The target is a DUF523 domain-containing protein, possibly just one domain of it. The binding site is largely helical and mixes nonpolar with charged side chains. All structures and binding outcomes described here are computed predictions, and none comes from an experiment.

Target sequence: MERSKKVIFVSHCLLNQNVRASERERFPGSFKDILELFAESGIGIIQLPCPQLEFNGGLDRKIKTKSSCESNNYRNKCHKLSMNLIGQVENYLKNNYHVVGILGVELSSTCGVHQVLNGRKNVPGKGILMEEIEKEMQKKNFQVPIIGMNLDNIFSSIEKVQSLLKFS

Starting minibinder, 67 residues: DLSPAEMVRMFAERHPDDPEVQRLAAEILALIRQAEASTDEREAEELAQAALKRYRKLRRVVDELEQ

Structure prediction before any mutation:
């Protein structure tokens, strides 16, 4: 058996719903269907740290809008995480591994990819960590796909990942 | 944004002569209908999970055909 040389980077809470803000969990623990897809596809999984857990309220915190999470200190913490993450991505790419993508969680003030919570409504925007990840990729002059999982629509989330796999 | 059933029908229409695509599509659509008709939340969830598992296989088969 040969290694797949395929890896995917995933937001912490996709594999551990226990760290989401209160009442935001959609599964008891892990997002089971996405784990099954990774296993079926032979993809290695790299879980990101959760900056909200470490630096912004911890376990059982209330949900926060992006603007309420925005501080120079929190953004700097996310920046440092993005540098570490992108360094890992670079290492895989330089060794001819396929980095399938970086998966965020839509509506998250930290990990949202296309939508964040603003007031009582979902608006276009990126979470603070995803913004820092994008900036670091631009600085390093490479790109890997960044896609957002919709935890209220399992089919949409699975389909997005399978579409990425079509081109790998 | 297409629903699961719409996506499955689209794949079946694109590959009308592939027997595995046709079989998987029929199974998935039947499971979706059964899940929608069920009044038992646990049963509906189990049927939806069975449909999703077959959808993942259908998508892999379609991707191989379309490369």
């Amino acid at each position: 058996m040969e290694r797949s040389k395929k890896v995917i980077f995933v937001s912490h809470c996709l594999l551990n719903q226990n760290v989401r803000a209160s009442e935001r969990e959609r599964f008891p623990g892990s997002f089971k269907d996405i784990l099954e897809l990774f296993a079926e596809s032979g993809i290695g999984i790299i879980q990101l740290p959760c900056p909200q857990l470490e630096f912004n309220g911890g376990l059982d915190r209330k949900i926060k809008t992006k603007s309420s999470c925005e501080s120079n200190n929190y953004r700097n913490k996310c920046h440092k995480l993005s540098m570490n993450l992108i360094g890992q991505v670079e290492n895989y790419l330089k060794n001819n591994y396929h980095v399938v993508g970086i998966l965020g969680v839509e509506l998250s003030s930290t990990c949202g990819v296309h939508q964040v919570l603003n007031g009582r409504k979902n608006v276009p925007g990126k979470g603070i960590l995803m913004e820092e990840i994008e900036k670091e990729m631009q600085k390093k002059n490479f790109q890997v796909p960044i896609i957002g999982m919709n935890l209220d629509n399992i089919f949409s989330s699975i389909e997005k990942v399978q579409s990425l796999l079509k081109f790998s | 944004d297409l629903s699961p059933a719409e996506m499955v029908r689209m794949f079946a229409e694109r590959h009308p002569d592939d027997p595995e695509v046709q079989r998987l599509a029929a199974e998935i659509l039947a499971l979706i209908r059964q899940a929608e008709a069920s009044t038992d939340e646990r049963e509906a969830e189990e049927l939806a999970q069975a449909a999703l598992k077959r959808y993942r296989k259908l998508r892999r088969v379609v991707d191989e055909l379309e490369q």

The binder's first and third helices face two stretches of the target, one around Asp33 to Glu40 and another around Phe155 to Lys166. Each variant is built on, and compared with, the best design so far, called the template.

## Variant 1: P4R

Binder Pro4, in the first helix, rests against target Phe155. What does P4R do?

It is predicted to destabilize the complex severely and is dropped. No reliable pose emerges, so the cause is uncertain, but arginine's length or charge may fit poorly beside the aromatic ring.

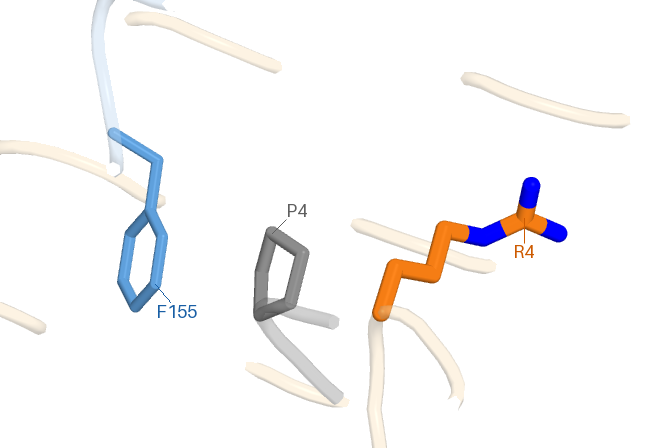
P4R is overlaid on the template's pose near target Phe155, with the old side chain gray, the new one orange and the target residue blue. These views use one predicted model apiece and draw its polar contacts as dashes; the text counts only contacts that most of the models share.

## Variant 2: D63L

In the third helix, binder Asp63 lies against target Lys166. How does D63L fare?

Computed binding goes up sharply, and this becomes the template. The binder shifts: Leu63 only grazes target Gln162, Asp1 reaches target Ser156 and Lys160, and Arg14 no longer sits near the like charge of target Lys166. A nonpolar side chain probably suits position 63, though the repositioning may also contribute.

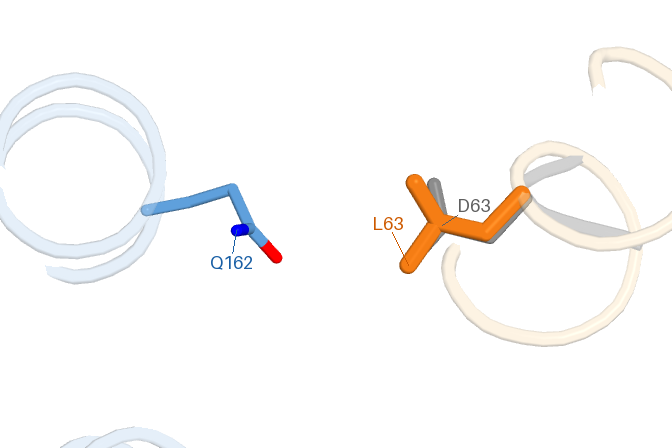
D63L is shown near target Gln162, with the old binder overlaid on the new pose.

## Variant 3: I28L+A51Y+L52F

Binder Ile28, in the second helix, contacts target Phe155. In the third, Ala51 brushes that ring and Leu52 meets target Phe27, Ile154 and Phe155. What follows from I28L+A51Y+L52F?

The combination is predicted to be highly damaging, so the template stays. The binder cannot be placed with confidence. Added aromatic bulk may crowd target Phe155, but no single mutation can be blamed.

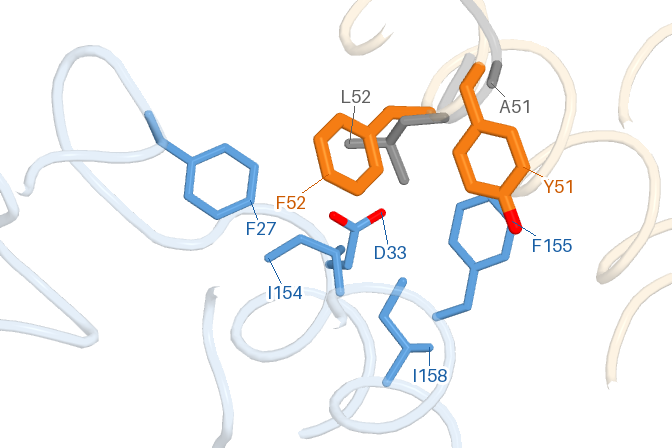
L52F and A51Y are overlaid on the template's pose beside target Phe27, Asp33, Ile154, Phe155 and Ile158.

## Variant 4: M7L

Binder Met7, in the first helix, touches target Ser156 and Glu159. Does M7L change anything?

It is predicted to strengthen binding and is kept. Leu7 retains both neighbors and adds target Phe155, suggesting that its branched, nonpolar side chain fits well against the ring.

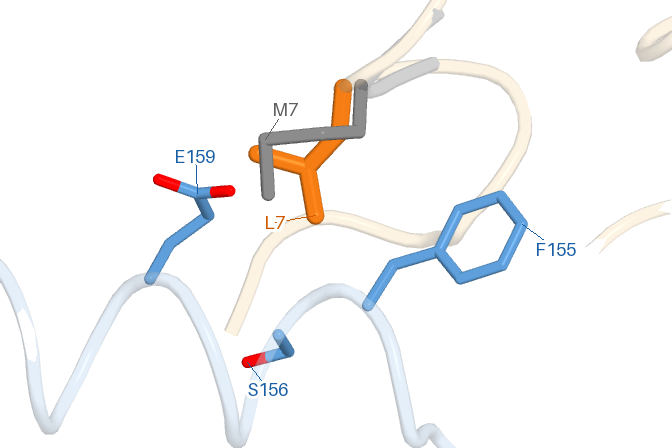
M7L is shown with target Phe155, Ser156 and Glu159.

## Variant 5: F11H+Y55F+R59I

Target Glu159 lightly touches binder Phe11 in the first helix, and forms a hydrogen bond with Tyr55 and a salt bridge with Arg59 in the third. Tyr55 also contacts target Phe155 and Ile158, while Arg59 contacts Ile158 and hydrogen-bonds to target Gln162. What happens with F11H+Y55F+R59I?

The set is predicted to stabilize the complex, and all three mutations enter the template. In a shifted pose, His11 hydrogen-bonds to target Glu159, Phe55 lies against Phe155 and Glu159, and Ile59 against Glu159 and Gln162. Nonpolar packing may serve better here than polar bonds that compete with water, though this variant alone cannot divide the credit.

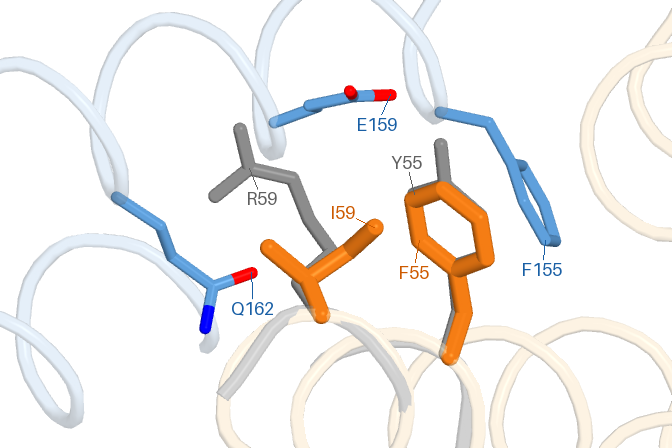
R59I and Y55F are shown with target Phe155, Glu159 and Gln162, with the old binder overlaid on the new pose.

## Variant 6: D1N+I28A+R60K

The binder's terminal Asp1 hydrogen-bonds to target Asn153, Ile28 grazes target Phe155, and third-helix Arg60 pairs with target Glu40. What is the effect of D1N+I28A+R60K?

Computed binding holds about level, and the template stays. The hydrogen bond and salt bridge disappear and Ala28 has no steady contact, while binder Gln67 gains a hydrogen bond to target Lys166. The lost contacts may be minor, or offset by that gain.

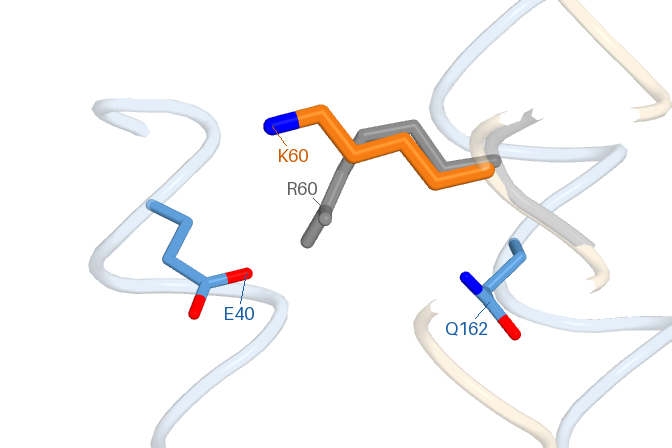
R60K is shown with target Glu40 and Gln162.

## Variant 7: I59R

Binder Ile59 sits against target Glu159 and Gln162. What does restoring arginine with I59R do?

It is predicted to weaken binding greatly, so Ile59 remains. Arg59 forms a salt bridge with target Glu159 and a hydrogen bond with Ser163, but binder Leu52, Phe55 and Arg56 each lose some packing. Compact isoleucine probably seats the helix better, which supports a role for R59I in the earlier gain.

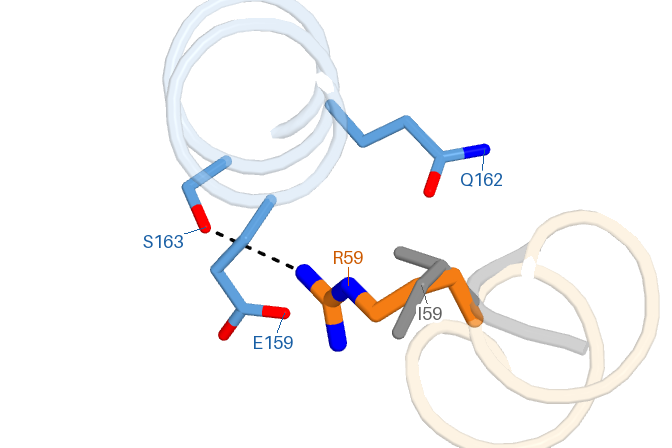
I59R is shown with target Glu159, Gln162 and Ser163.

## Variant 8: F55Y

Binder Phe55 contacts target Phe155 and Glu159. Does returning the hydroxyl with F55Y matter?

Computed binding goes down, and Phe55 is retained. Tyr55 hydrogen-bonds to target Glu159, but binder Leu52 and Arg56 lose contacts with target Asp33. Accommodating the hydroxyl may cost more than its bond repays.

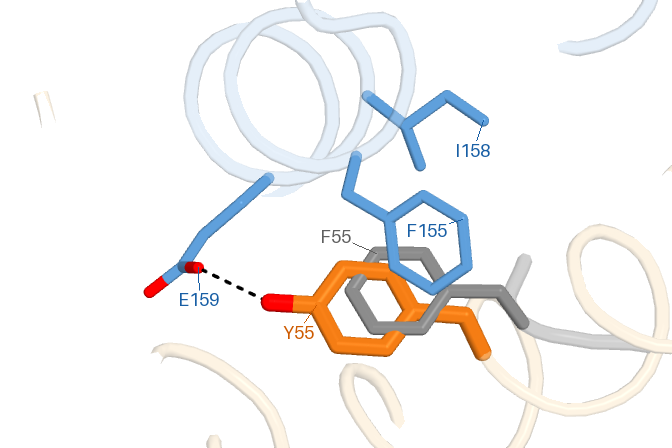
F55Y is shown with target Phe155, Ile158 and Glu159.

## Variant 9: Q49R

Binder Gln49, in the third helix, only skims target Phe27 and Asp33. How does Q49R fare?

It is predicted to be tolerated, without clear benefit, and is not kept. Arg49 scarcely reaches target Asp33 and forms no salt bridge, probably because it lies at the rim of the interface.

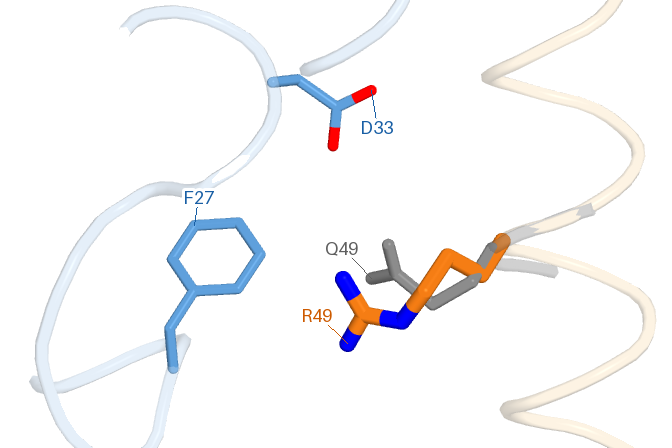
Q49R is shown with target Phe27 and Asp33.

## Variant 10: L52V+I59M+L63M

Along the binder's third helix, Leu52 contacts target Asp33, Ile154, Phe155 and Ile158. Ile59 meets target Glu159 and Gln162, and Leu63 now meets target Gln162, Lys166 and Phe167. What does L52V+I59M+L63M do?

It is predicted to destabilize the complex and is set aside. Val52 loses target Asp33 and Ile158, Met63 loses target Phe167, and Met59 keeps the same neighbors. Less complete packing is a plausible cause, although the individual effects are unresolved.

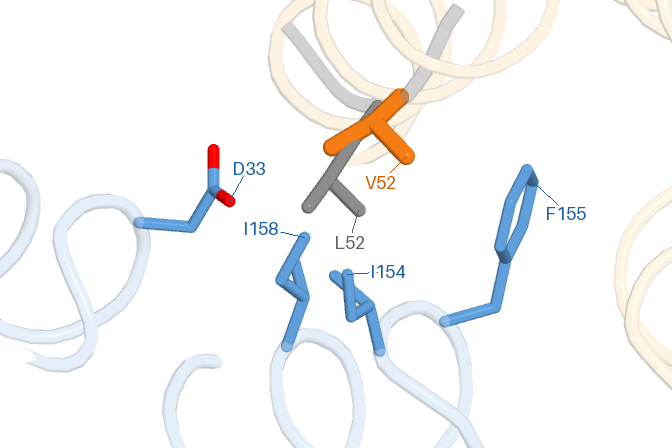
L52V is shown with target Asp33, Ile154, Phe155 and Ile158.

## Variant 11: F55W

Binder Phe55 lies against target Phe155 and Glu159. What comes of enlarging its ring with F55W?

Computed binding goes down steeply, leaving the template unchanged. Trp55 adds contact with target Ile158 and a hydrogen bond to the Phe155 backbone, while binder Leu52 loses target Asp33. These contacts do not explain so large a drop, though both tryptophan and tyrosine suggest little tolerance for extra size or polarity.

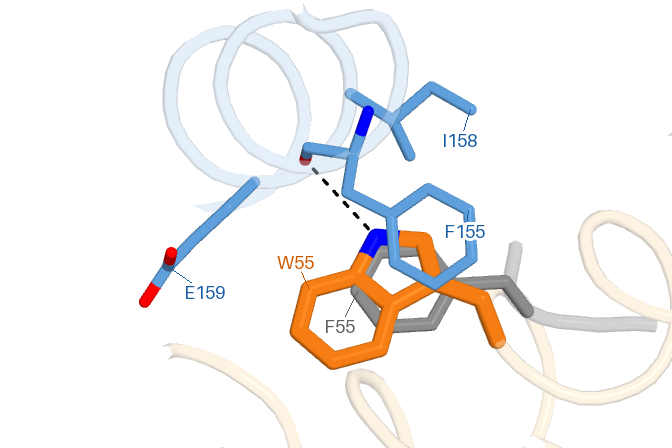
F55W is shown with target Phe155, Ile158 and Glu159.

## Variant 12: L52F

Binder Leu52 nestles among target Asp33, Ile154, Phe155 and Ile158. What does L52F do alone?

It is predicted to be roughly neutral, and Leu52 stays. Phe52 keeps the same partners, so there seems to be room for a ring. This points toward A51Y, I28L or the combination as the trouble in variant 3, although that template was different.

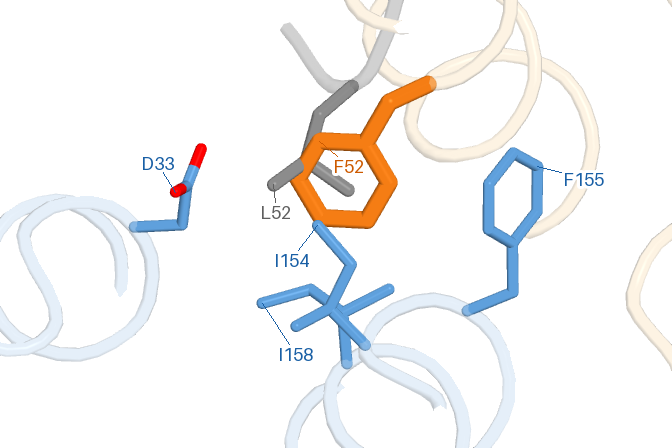
L52F is shown with target Asp33, Ile154, Phe155 and Ile158.

## Variant 13: D1Y+R56K+L63A

Binder Arg56, in the third helix, forms salt bridges with target Asp33, Glu36 and Glu40 and a backbone hydrogen bond to Gln162. Binder Asp1 bonds to target Asn153, and Leu63 contacts target Gln162, Lys166 and Phe167. How does D1Y+R56K+L63A compare?

It is predicted to be very damaging and is discarded. Lys56 loses the links to target Glu40 and Gln162, while Tyr1 and Ala63 make only faint contact. Lysine may span the acidic patch less well than arginine, but the shortened side chain at 63 could matter as much.

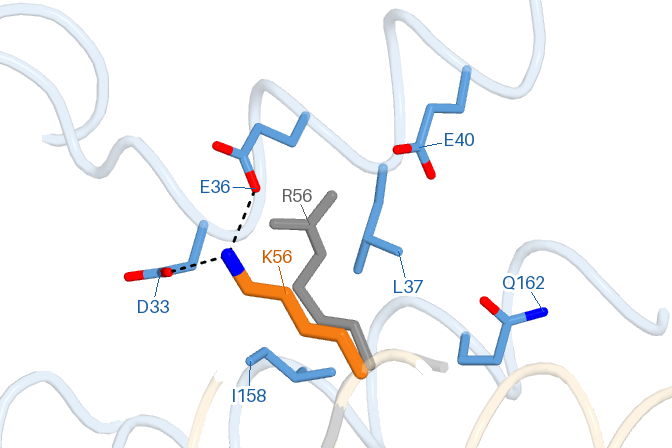
R56K is shown with target Asp33, Glu36, Leu37, Glu40, Ile158 and Gln162.

## Variant 14: L63N

Binder Leu63 rests on target Gln162, Lys166 and Phe167. What does L63N, similar in size but polar, do?

The mutation is predicted to weaken binding substantially and is not adopted. Asn63 retains only target Lys166. Since aspartate also fares poorly, leucine's advantage likely comes from nonpolar packing and not simply from lacking a charge.

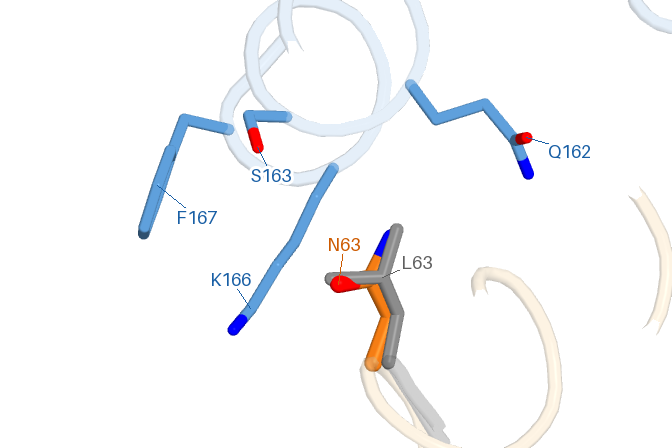
L63N is shown with target Gln162, Ser163, Lys166 and Phe167.

## Variant 15: D1E

Binder Asp1 hydrogen-bonds to target Asn153. Does lengthening it with D1E make a difference?

Computed binding hardly moves, so Asp1 stays. Glu1 hydrogen-bonds to target Asn150 and Ser156 and forms a salt bridge with Lys160. Such bonds may be worth little at a chain end that is probably mobile and exposed to water.

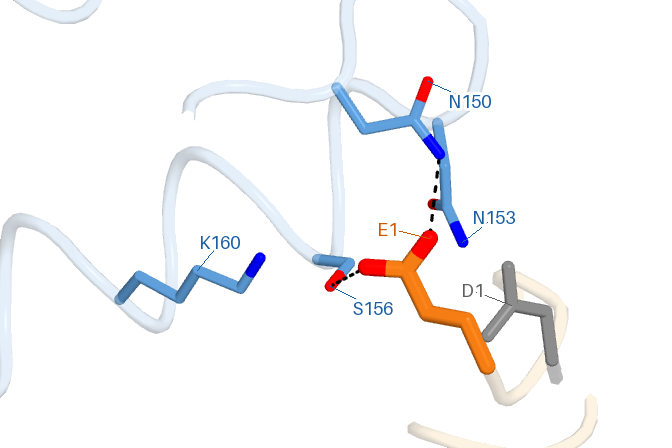
D1E is shown with target Asn150, Asn153, Ser156 and Lys160.

## Variant 16: L7T

Binder Leu7 touches target Phe155 and Ser156. What happens with L7T?

It is predicted to weaken binding, and Leu7 is retained. Thr7 loses both contacts and merely brushes target Glu159. It is probably too short and polar to cover the ring.

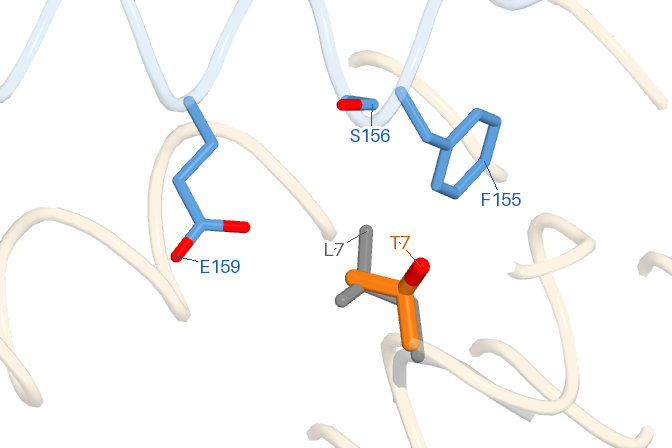
L7T is shown with target Phe155, Ser156 and Glu159.

## Variant 17: P4S

Binder Pro4 still sits against target Phe155. How does P4S fare?

It is predicted to be tolerated, with no clear gain, so the template stands. Ser4 keeps the contact. Considered alongside P4R, this suggests that small size matters more here than proline's ring.

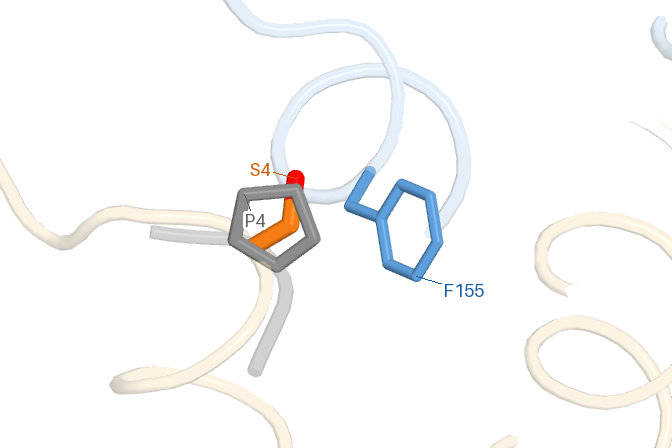
P4S is shown with target Phe155.

## What the target wants

The best design carries M7L+F11H+Y55F+R59I+D63L. It is predicted to bind far more strongly than the starting design, with a confidently modelled interface.

Final sequence: DLSPAELVRMHAERHPDDPEVQRLAAEILALIRQAEASTDEREAEELAQAALKRFRKLIRVVLELEQ

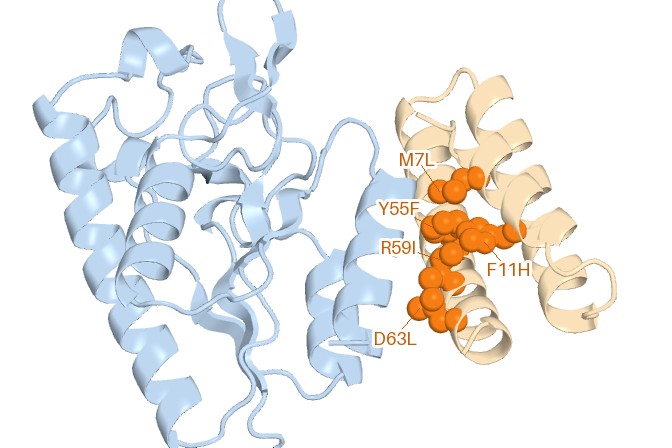
The final complex shows the target in pale blue, the binder in pale orange and the side chains changed from the start as orange spheres.

The predictions favor a nonpolar stripe along the binder's third helix. It has leucine or phenylalanine at 52 against target Ile154, Phe155 and Ile158, phenylalanine at 55 against Phe155 and Glu159, isoleucine at 59 against Glu159 and Gln162, and leucine at 63 against Gln162, Lys166 and Phe167. In the binder's first helix, they favor leucine at 7 and a small residue at 4 to cover target Phe155.

Binder Arg56 pairs with the target's acidic Asp33, Glu36 and Glu40, and binder His11 bonds to target Glu159, though neither contribution is isolated. The changes tried at binder positions 1, 49 and 60 bring no predicted gain.

The predictions argue against arginine at binder positions 4 and 59, threonine at 7, tyrosine or tryptophan at 55, and aspartate or asparagine at 63. At the center of this site, they favor well-fitted nonpolar side chains over extra hydrogen bonds or salt bridges, even beside charged target residues.